The target was the NlpC/P60 domain-containing protein from Leuconostoc.

Target sequence: MQNDYLKLALDNLGKTFNDYNSGRFVAQQLMRAQVPLPEGSHWDASPAHLIKQMHHLLGVLQATPGDLLFWGTQNAPYEVGIYVGGNHFIAVNNGDHVAKIQTLSRNWYPCIAGSIF

Starting minibinder sequence: MLIDEIEIISQNEKEIRAKFRGVNVILEFFFILDYLFLEGTFLDENGEPDGPPIPAPVIGENIDESIRKAIIEILKEYVASQ

Computed backbone of the complex, before any changes:
């Protein structure tokens, strides 16, 4: 169950998601994997909406594969991705809207992680 | 072509050590679940990583072509970051 949305996200590597932002991409994979969220997916599925639906929040260094990573501040995240382990995450890039694996770096580092379960 | 500018120094099952435009780079294979990736780490003059590693998926029916495509993707991203 938990790895179902991770595998679905990875199956989308290299695909372009027109009109999607990082939040909508993540929410779509959760919905396709039938992951229950407290309030369900809202219209926009923004990072700010998703962070409120986490079972609990945790430090980025404590994240495990399947946890979500949030950039910005806890009260106003602007980006979200799915941690895949090994210091890597998958997200839709706001620039080209392509689902990519990226490496965590101090140049652009998440403020917090969230566990869905 | 960027792929023509890379010089292979050594290679084994886990990594390819190479040089690109005078910069040493280590290309390492890894998996996320059952998906294969190649990751390039570009080194400074002291042999230390000079920037974040750059991953690329190894996708396709022909493994040698897929590795070449992953290397090209890594080199393109490196050049764009310079």
């Amino acid at each position: 169950m938990q790895n179902d949305y991770l595998k679905l996200a990875l199956d989308n590597l290299g695909k372009t998601f027109n009109d999607y932002n990082s939040g909508r991409f993540v929410a779509q994979q959760l919905m396709r994997a039938q992951v229950p969220l407290p309030e369900g997916s809202h219209w926009d599925a923004s990072p700010a909406h998703l962070i409120k639906q986490m079972h609990h929040l945790l430090g980025v260094l404590q994240a495990t594969p399947g946890d979500l990573l949030f950039w910005g501040t806890q009260n106003a995240p602007y980006e979200v991705g799915i941690y895949v382990g090994g210091n890597h995450f998958i997200a839709v890039n706001n620039g080209d809207h392509v689902a990519k694996i990226q490496t965590l770096s101090r140049n652009w580092y998440p403020c917090i992680a969230g566990s869905i379960f | 072509m960027l792929i023509d500018e890379i010089e292979i120094i050594s290679q084994n099952e886990k990594e390819i050590r190479a040089k690109f435009r005078g910069v040493n780079v280590i290309l390492e294979f890894f998996f996320i679940l059952d998906y294969l990736f190649l990751e390039g780490t570009f080194l400074d003059e002291n042999g230390e990583p000079d920037g974040p590693p750059i991953p690329a998926p190894v996708i396709g029916e022909n493994i040698d072509e897929s590795i070449r495509k992953a290397i090209i993707e890594i080199l393109k991203e490196y050049v764009a970051s310079q």

All structures and effects on binding described here were computed, and none has been tested by experiment.

## Trial 1: Leu33, Phe37 and Pro55

Introducing L33P+F37Y+P55S gave a large decline in predicted binding, so the starting design remained the baseline. Binder Leu33 had rested against target Lys7 and Leu10, Phe37 against target Leu13 and Ile101, and Pro55 against target Ile101 and Gln102. The variant could not be placed reliably. Adding hydroxyls to largely nonpolar contacts may have hurt, as may constraining the loop with proline.

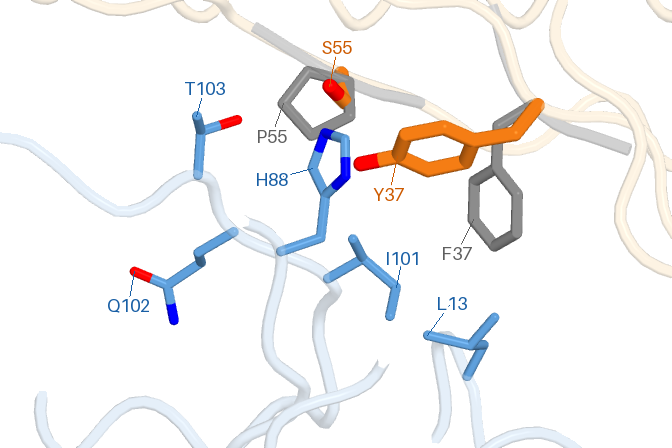
F37Y+P55S overlaid on the baseline pose near target Leu13, Ile101 and Gln102, with old side chains gray, new ones orange and target residues blue. Each close-up shows one of several predicted models, with close polar atoms joined by dashes; the description keeps to bonds found in a majority of the models.

## Trial 2: The aromatics and Pro53

F30T+Y35H+F37K+P53S seemed to hurt predicted binding badly. In the baseline, Phe30 met target His88, Tyr35 lay on target Leu10 and hydrogen-bonded to Asp11, and Pro53 held target Thr103 through packing and a backbone hydrogen bond. No dependable pose emerged, plausibly because aromatic surface was removed and Lys37 brought a charge to a hydrophobic patch.

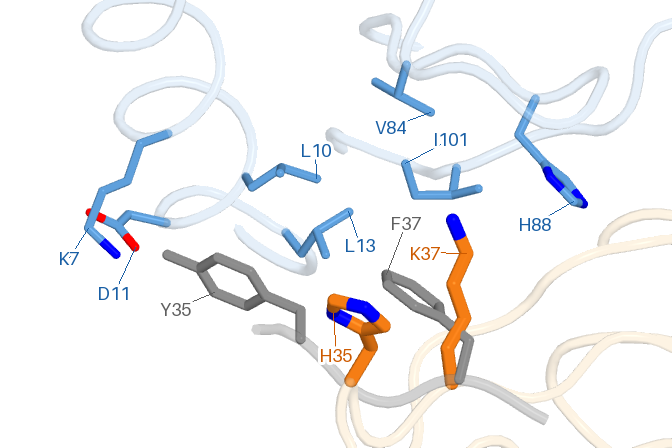
Y35H+F37K overlaid on the baseline pose near target Leu10, Asp11, Leu13 and Ile101.

## Trial 3: A threonine and three lysines

The modeled grip of the N12T+F31K+I59K+R68K variant tightened, and it became the baseline. None of the replaced residues had touched the target consistently. The new Lys59, in a loop, grazed target Leu13, while binder Pro52 eased away from target Ser105. These small shifts did not explain the gain.

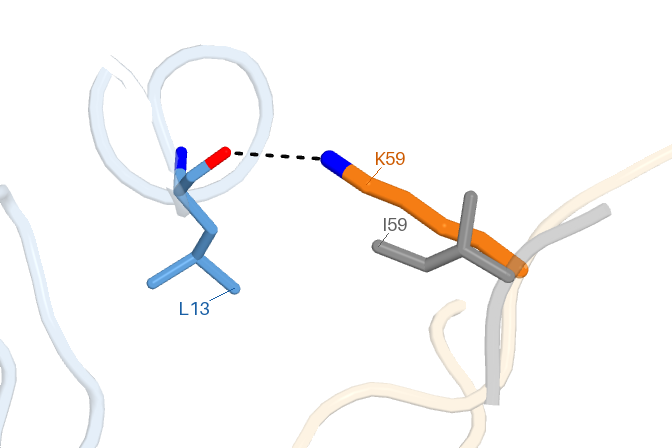
I59K beside target Leu13.

## Trial 4: Three loop positions

Introducing I6L+P49I+P53A improved predicted binding, and all three substitutions were carried forward. Ala53 sat against target Thr103 as proline had, suggesting that a methyl group sufficed there. Binder positions 6 and 49 stayed off the interface. Elsewhere, Phe30 gained packing with target Ile101 and Phe37 with target Leu10, while Tyr35 lost a hydrogen bond to target Lys7. Better seating of the phenylalanines may have helped.

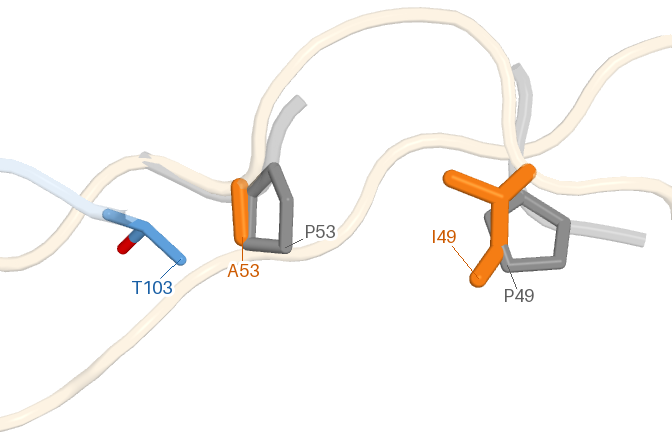
P53A+P49I with target Thr103.

## Trial 5: Strand, loop and helix

L38I+G60P+K68R+K69S seemed to hurt predicted binding and was not kept. These positions made no lasting target contact before or after, so the effect was probably indirect. Both phenylalanines lost their newly gained packing, and Pro55 parted from target His88. Binder Ile32, Leu33 and Tyr35 gained contacts with target Ile101, Leu10 and Lys7, respectively, apparently without compensating.

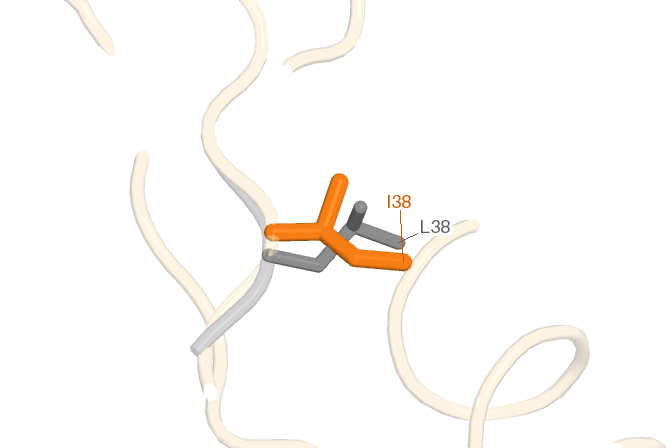
L38I, with no target residue close enough to draw.

## Trial 6: Rearranged charges

The predicted grip of the I9E+P52E+K59I+E61V variant loosened greatly. Glu52 settled against target Thr103 and Ser105, where proline had only skimmed Ser105 and Asn107. However, binder Glu39 lost its hydrogen bond to target Thr103, possibly disturbed by the new carboxylate. Phe30 lost target Ile101, Phe37 lost target Leu10, and Ile59 did not reach target Leu13. Binder positions 9 and 61 remained out of contact.

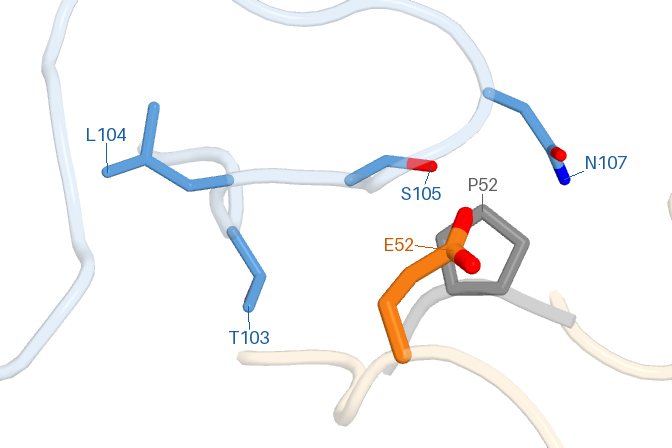
P52E with target Thr103, Ser105 and Asn107.

## Trial 7: Gly51, Pro52, Pro55 and Ser66

Introducing G51Y+P52E+P55Q+S66T brought a steep decline in predicted binding, with no trustworthy pose. Of the replaced residues, only Pro55 had been firmly engaged, against target His88, Ile101 and Gln102. Flexible, polar glutamine may have been a poor replacement for its compact ring, although P52E had also featured in the previous decline.

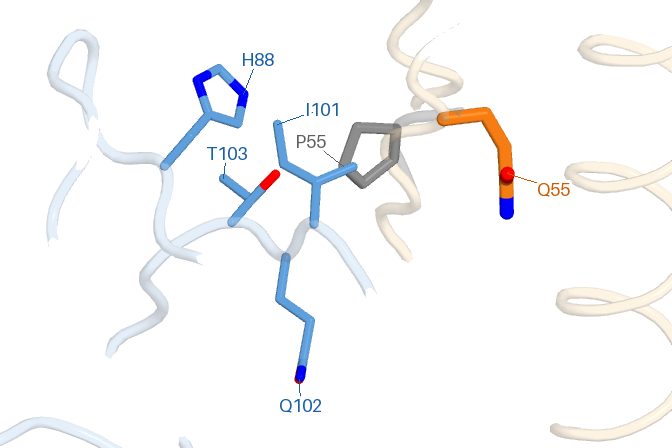
P55Q overlaid on the baseline pose near target His88, Ile101 and Gln102.

## Trial 8: Phe30 and Tyr35

F30Q+Y35D appeared to damage predicted binding severely and left the pose uncertain. Phe30 had covered target His88 and Ile101, and Tyr35 had covered target Leu10 and Asp11. Both rings were removed, and aspartate probably put a repelling charge where tyrosine had hydrogen-bonded to target Asp11.

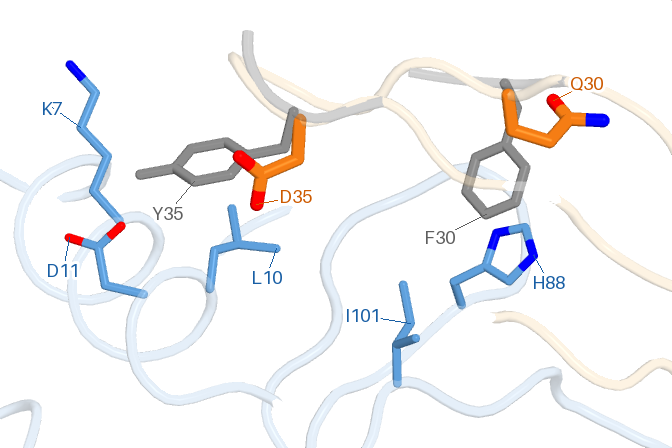
Y35D+F30Q overlaid on the baseline pose near target Leu10, Asp11, His88 and Ile101.

## Trial 9: Leu33, Phe37 and Glu39

The computed grip of the L33F+F37G+E39D variant weakened sharply, and its placement was unreliable. Glycine removed the ring that had spanned target Leu10, Leu13 and Ile101. Aspartate may have been too short to keep Glu39's hydrogen bonds to target His88 and Thr103. The effect of enlarging Leu33, which had leaned on target Lys7, could not be separated from these changes.

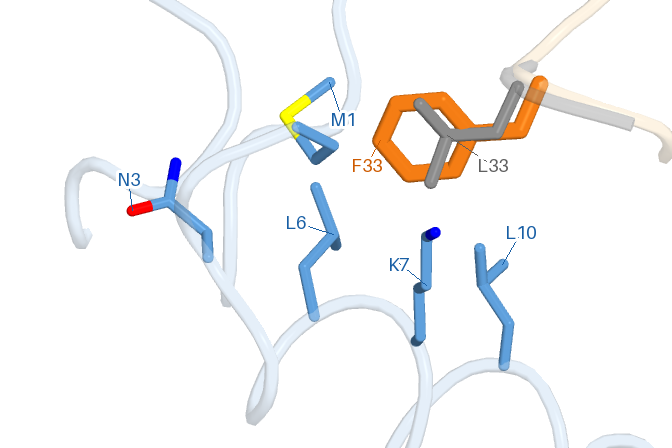
L33F with target Asn3, Leu6, Lys7 and Leu10.

## Trial 10: Pro55 and outlying positions

Introducing Q11E+K14N+P55I+S81A produced a large drop in predicted binding. Of these positions, only 55 contacted the target: isoleucine retained target Ile101 and Gln102 but lost His88. Binder Ala53 also left target Thr103, while Tyr35 regained its bond to target Lys7. Proline's shape may therefore have mattered more than hydrophobicity alone.

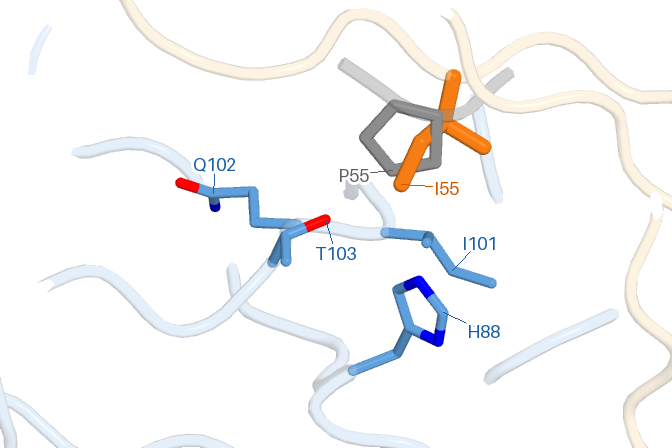
P55I with target His88, Ile101, Gln102 and Thr103.

## Trial 11: Asparagines in strand 4

L36N+T41N seemed to help predicted binding, and this variant became the baseline. Neither position engaged the target steadily before or after, and the contacts offered no explanation. Both shared a strand with binder Tyr35, Phe37 and Glu39, so an indirect effect on that strand was possible.

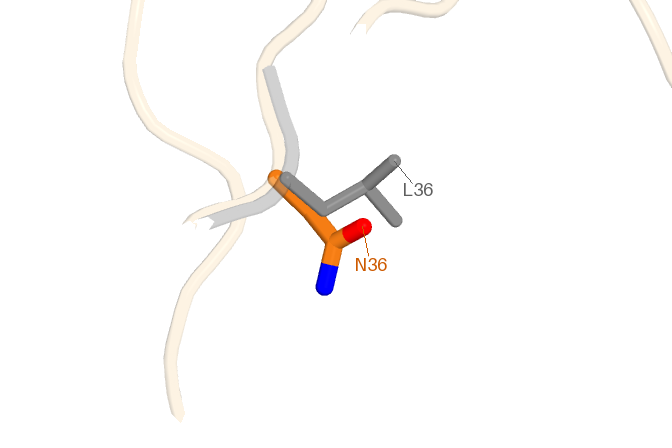
L36N, with no target residue near enough to show.

## Trial 12: Glu39 and Pro52

The modeled grip of the E39Q+P52S variant loosened markedly. Gln39 kept the hydrogen bond to target His88 but not the one to Thr103. Ser52 lacked proline's faint contact with target Ser105 and Asn107, and Pro55 slipped off target His88. A carboxylate, which accepts hydrogen bonds at both oxygens, may have bridged this site better than an amide.

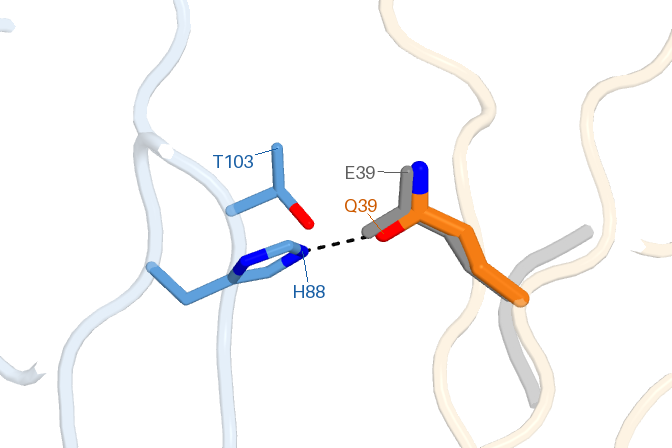
E39Q with target His88 and Thr103.

## Trial 13: Tyr35 and Pro52

Introducing Y35I+P52H led to a large decline in predicted binding. Ile35 only brushed target Leu10 and could not hydrogen-bond to Asp11, while His52 made no stable contact. Phe37 lost target Leu10 and Pro55 lost target His88. New packing by binder Ile32 and Leu33, on target Ile101 and Leu10 respectively, apparently fell short of replacing these interactions.

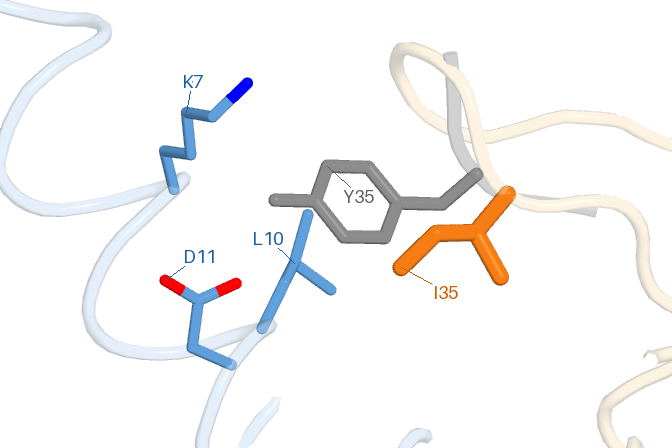
Y35I with target Lys7, Leu10 and Asp11.

## Trial 14: Tyr35 and Lys59

Y35A+K59L seemed to hurt predicted binding greatly. Ala35 gave up tyrosine's contacts with target Leu10 and Asp11. Lys59 had by now formed a hydrogen bond to the backbone of target Leu13, which leucine's side chain could not supply. Losing both polar anchors probably outweighed Leu33's new contact with target Leu6.

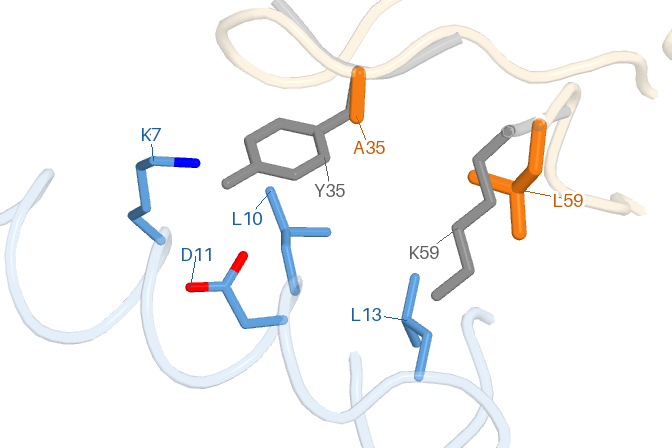
Y35A+K59L with target Leu10, Asp11 and Leu13.

## Trial 15: Ala53 and Pro55

The predicted grip of the A53S+P55Q variant slackened drastically, with no reliable pose. Ala53 had rested on target Thr103, and Pro55 on target His88, Ile101 and Gln102. Both became polar, which may have made them costlier to bury. As in trial 7, P55Q was not tested alone.

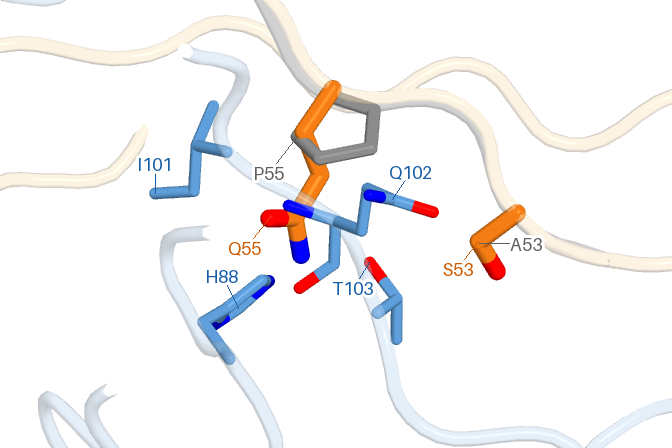
P55Q+A53S overlaid on the baseline pose near target His88, Ile101, Gln102 and Thr103.

## Trial 16: Pro52, Ala53 and Pro57

Introducing P52N+A53T+P57Y gave far weaker predicted binding and an unresolved pose. Pro57 had lightly touched target Leu13 and Ile101, where tyrosine may have been too bulky. Branched Thr53 could also have crowded target Thr103, and removing two prolines may have loosened this binder segment.

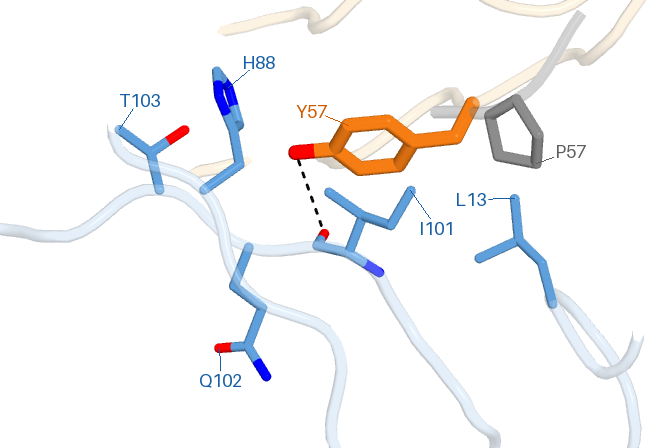
P57Y with target Leu13, His88 and Ile101.

## Trial 17: Phe30, Ile32, Tyr35 and Ala53

F30D+I32D+Y35K+A53Q appeared to hurt predicted binding severely, and no credible pose was found. Phe30 had lain against target His88, and Ile32 against target Leu10 and Val84. Burying aspartates there was probably costly. Lys35 might have paired with target Asp11 but lacked tyrosine's ring, and Gln53 added bulk beside target Thr103.

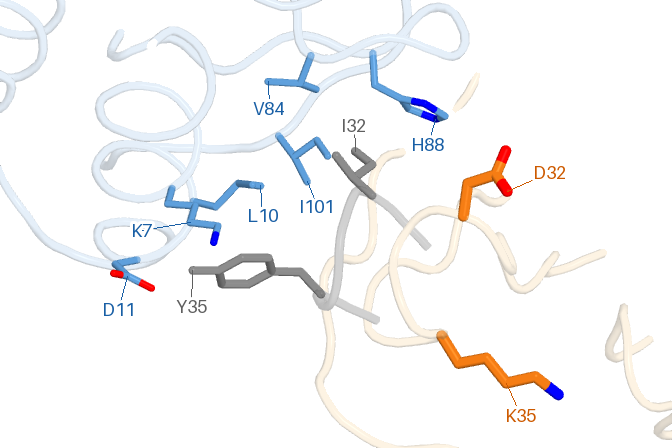
Y35K+I32D overlaid on the baseline pose near target Leu10, Asp11 and Val84.

## The final design

The best design came from trial 11 and carried I6L+N12T+F31K+L36N+T41N+P49I+P53A+I59K+R68K. It was predicted to bind far better than the start, with a confidently modeled interface.

Final sequence: MLIDELEIISQTEKEIRAKFRGVNVILEFFKILDYNFLEGNFLDENGEIDGPAIPAPVKGENIDESIKKAIIEILKEYVASQ

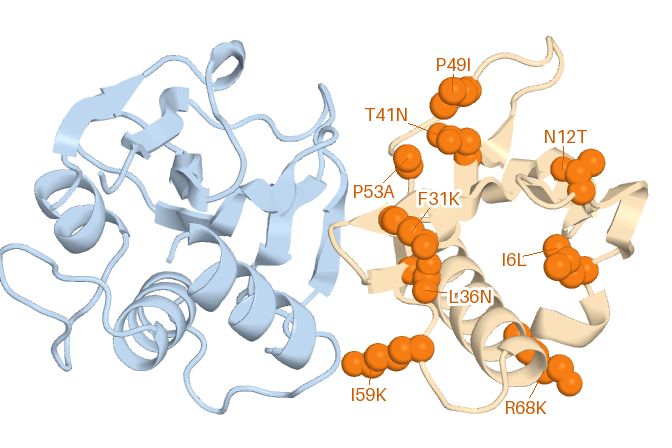
The final complex, with the target pale blue, the binder pale orange and side chains that differ from the start as orange spheres.

The predictions favored a hydrophobic binder sheet, with Phe30 on target His88, Ile32 on target Leu10 and Val84, and Phe37 across target Leu10, Leu13 and Ile101. Beside it, Leu33 leaned on target Lys7. Compact residues suited the edge, with Ala53 on target Thr103 and Pro55 on target His88, Ile101 and Gln102. The favored hydrogen bonds ran from aromatic Tyr35 to target Asp11, from acidic Glu39 to target His88 and Thr103, and from Lys59 to the backbone of target Leu13.

The predictions disfavored variants that stripped the interface aromatics, put charges on the hydrophobic patch, or replaced binder Glu39, Pro52 or Pro55. Predicted gains came with the central contacts preserved and changes made mostly outside them. Because every trial combined substitutions, these preferences remained inferences at any single position.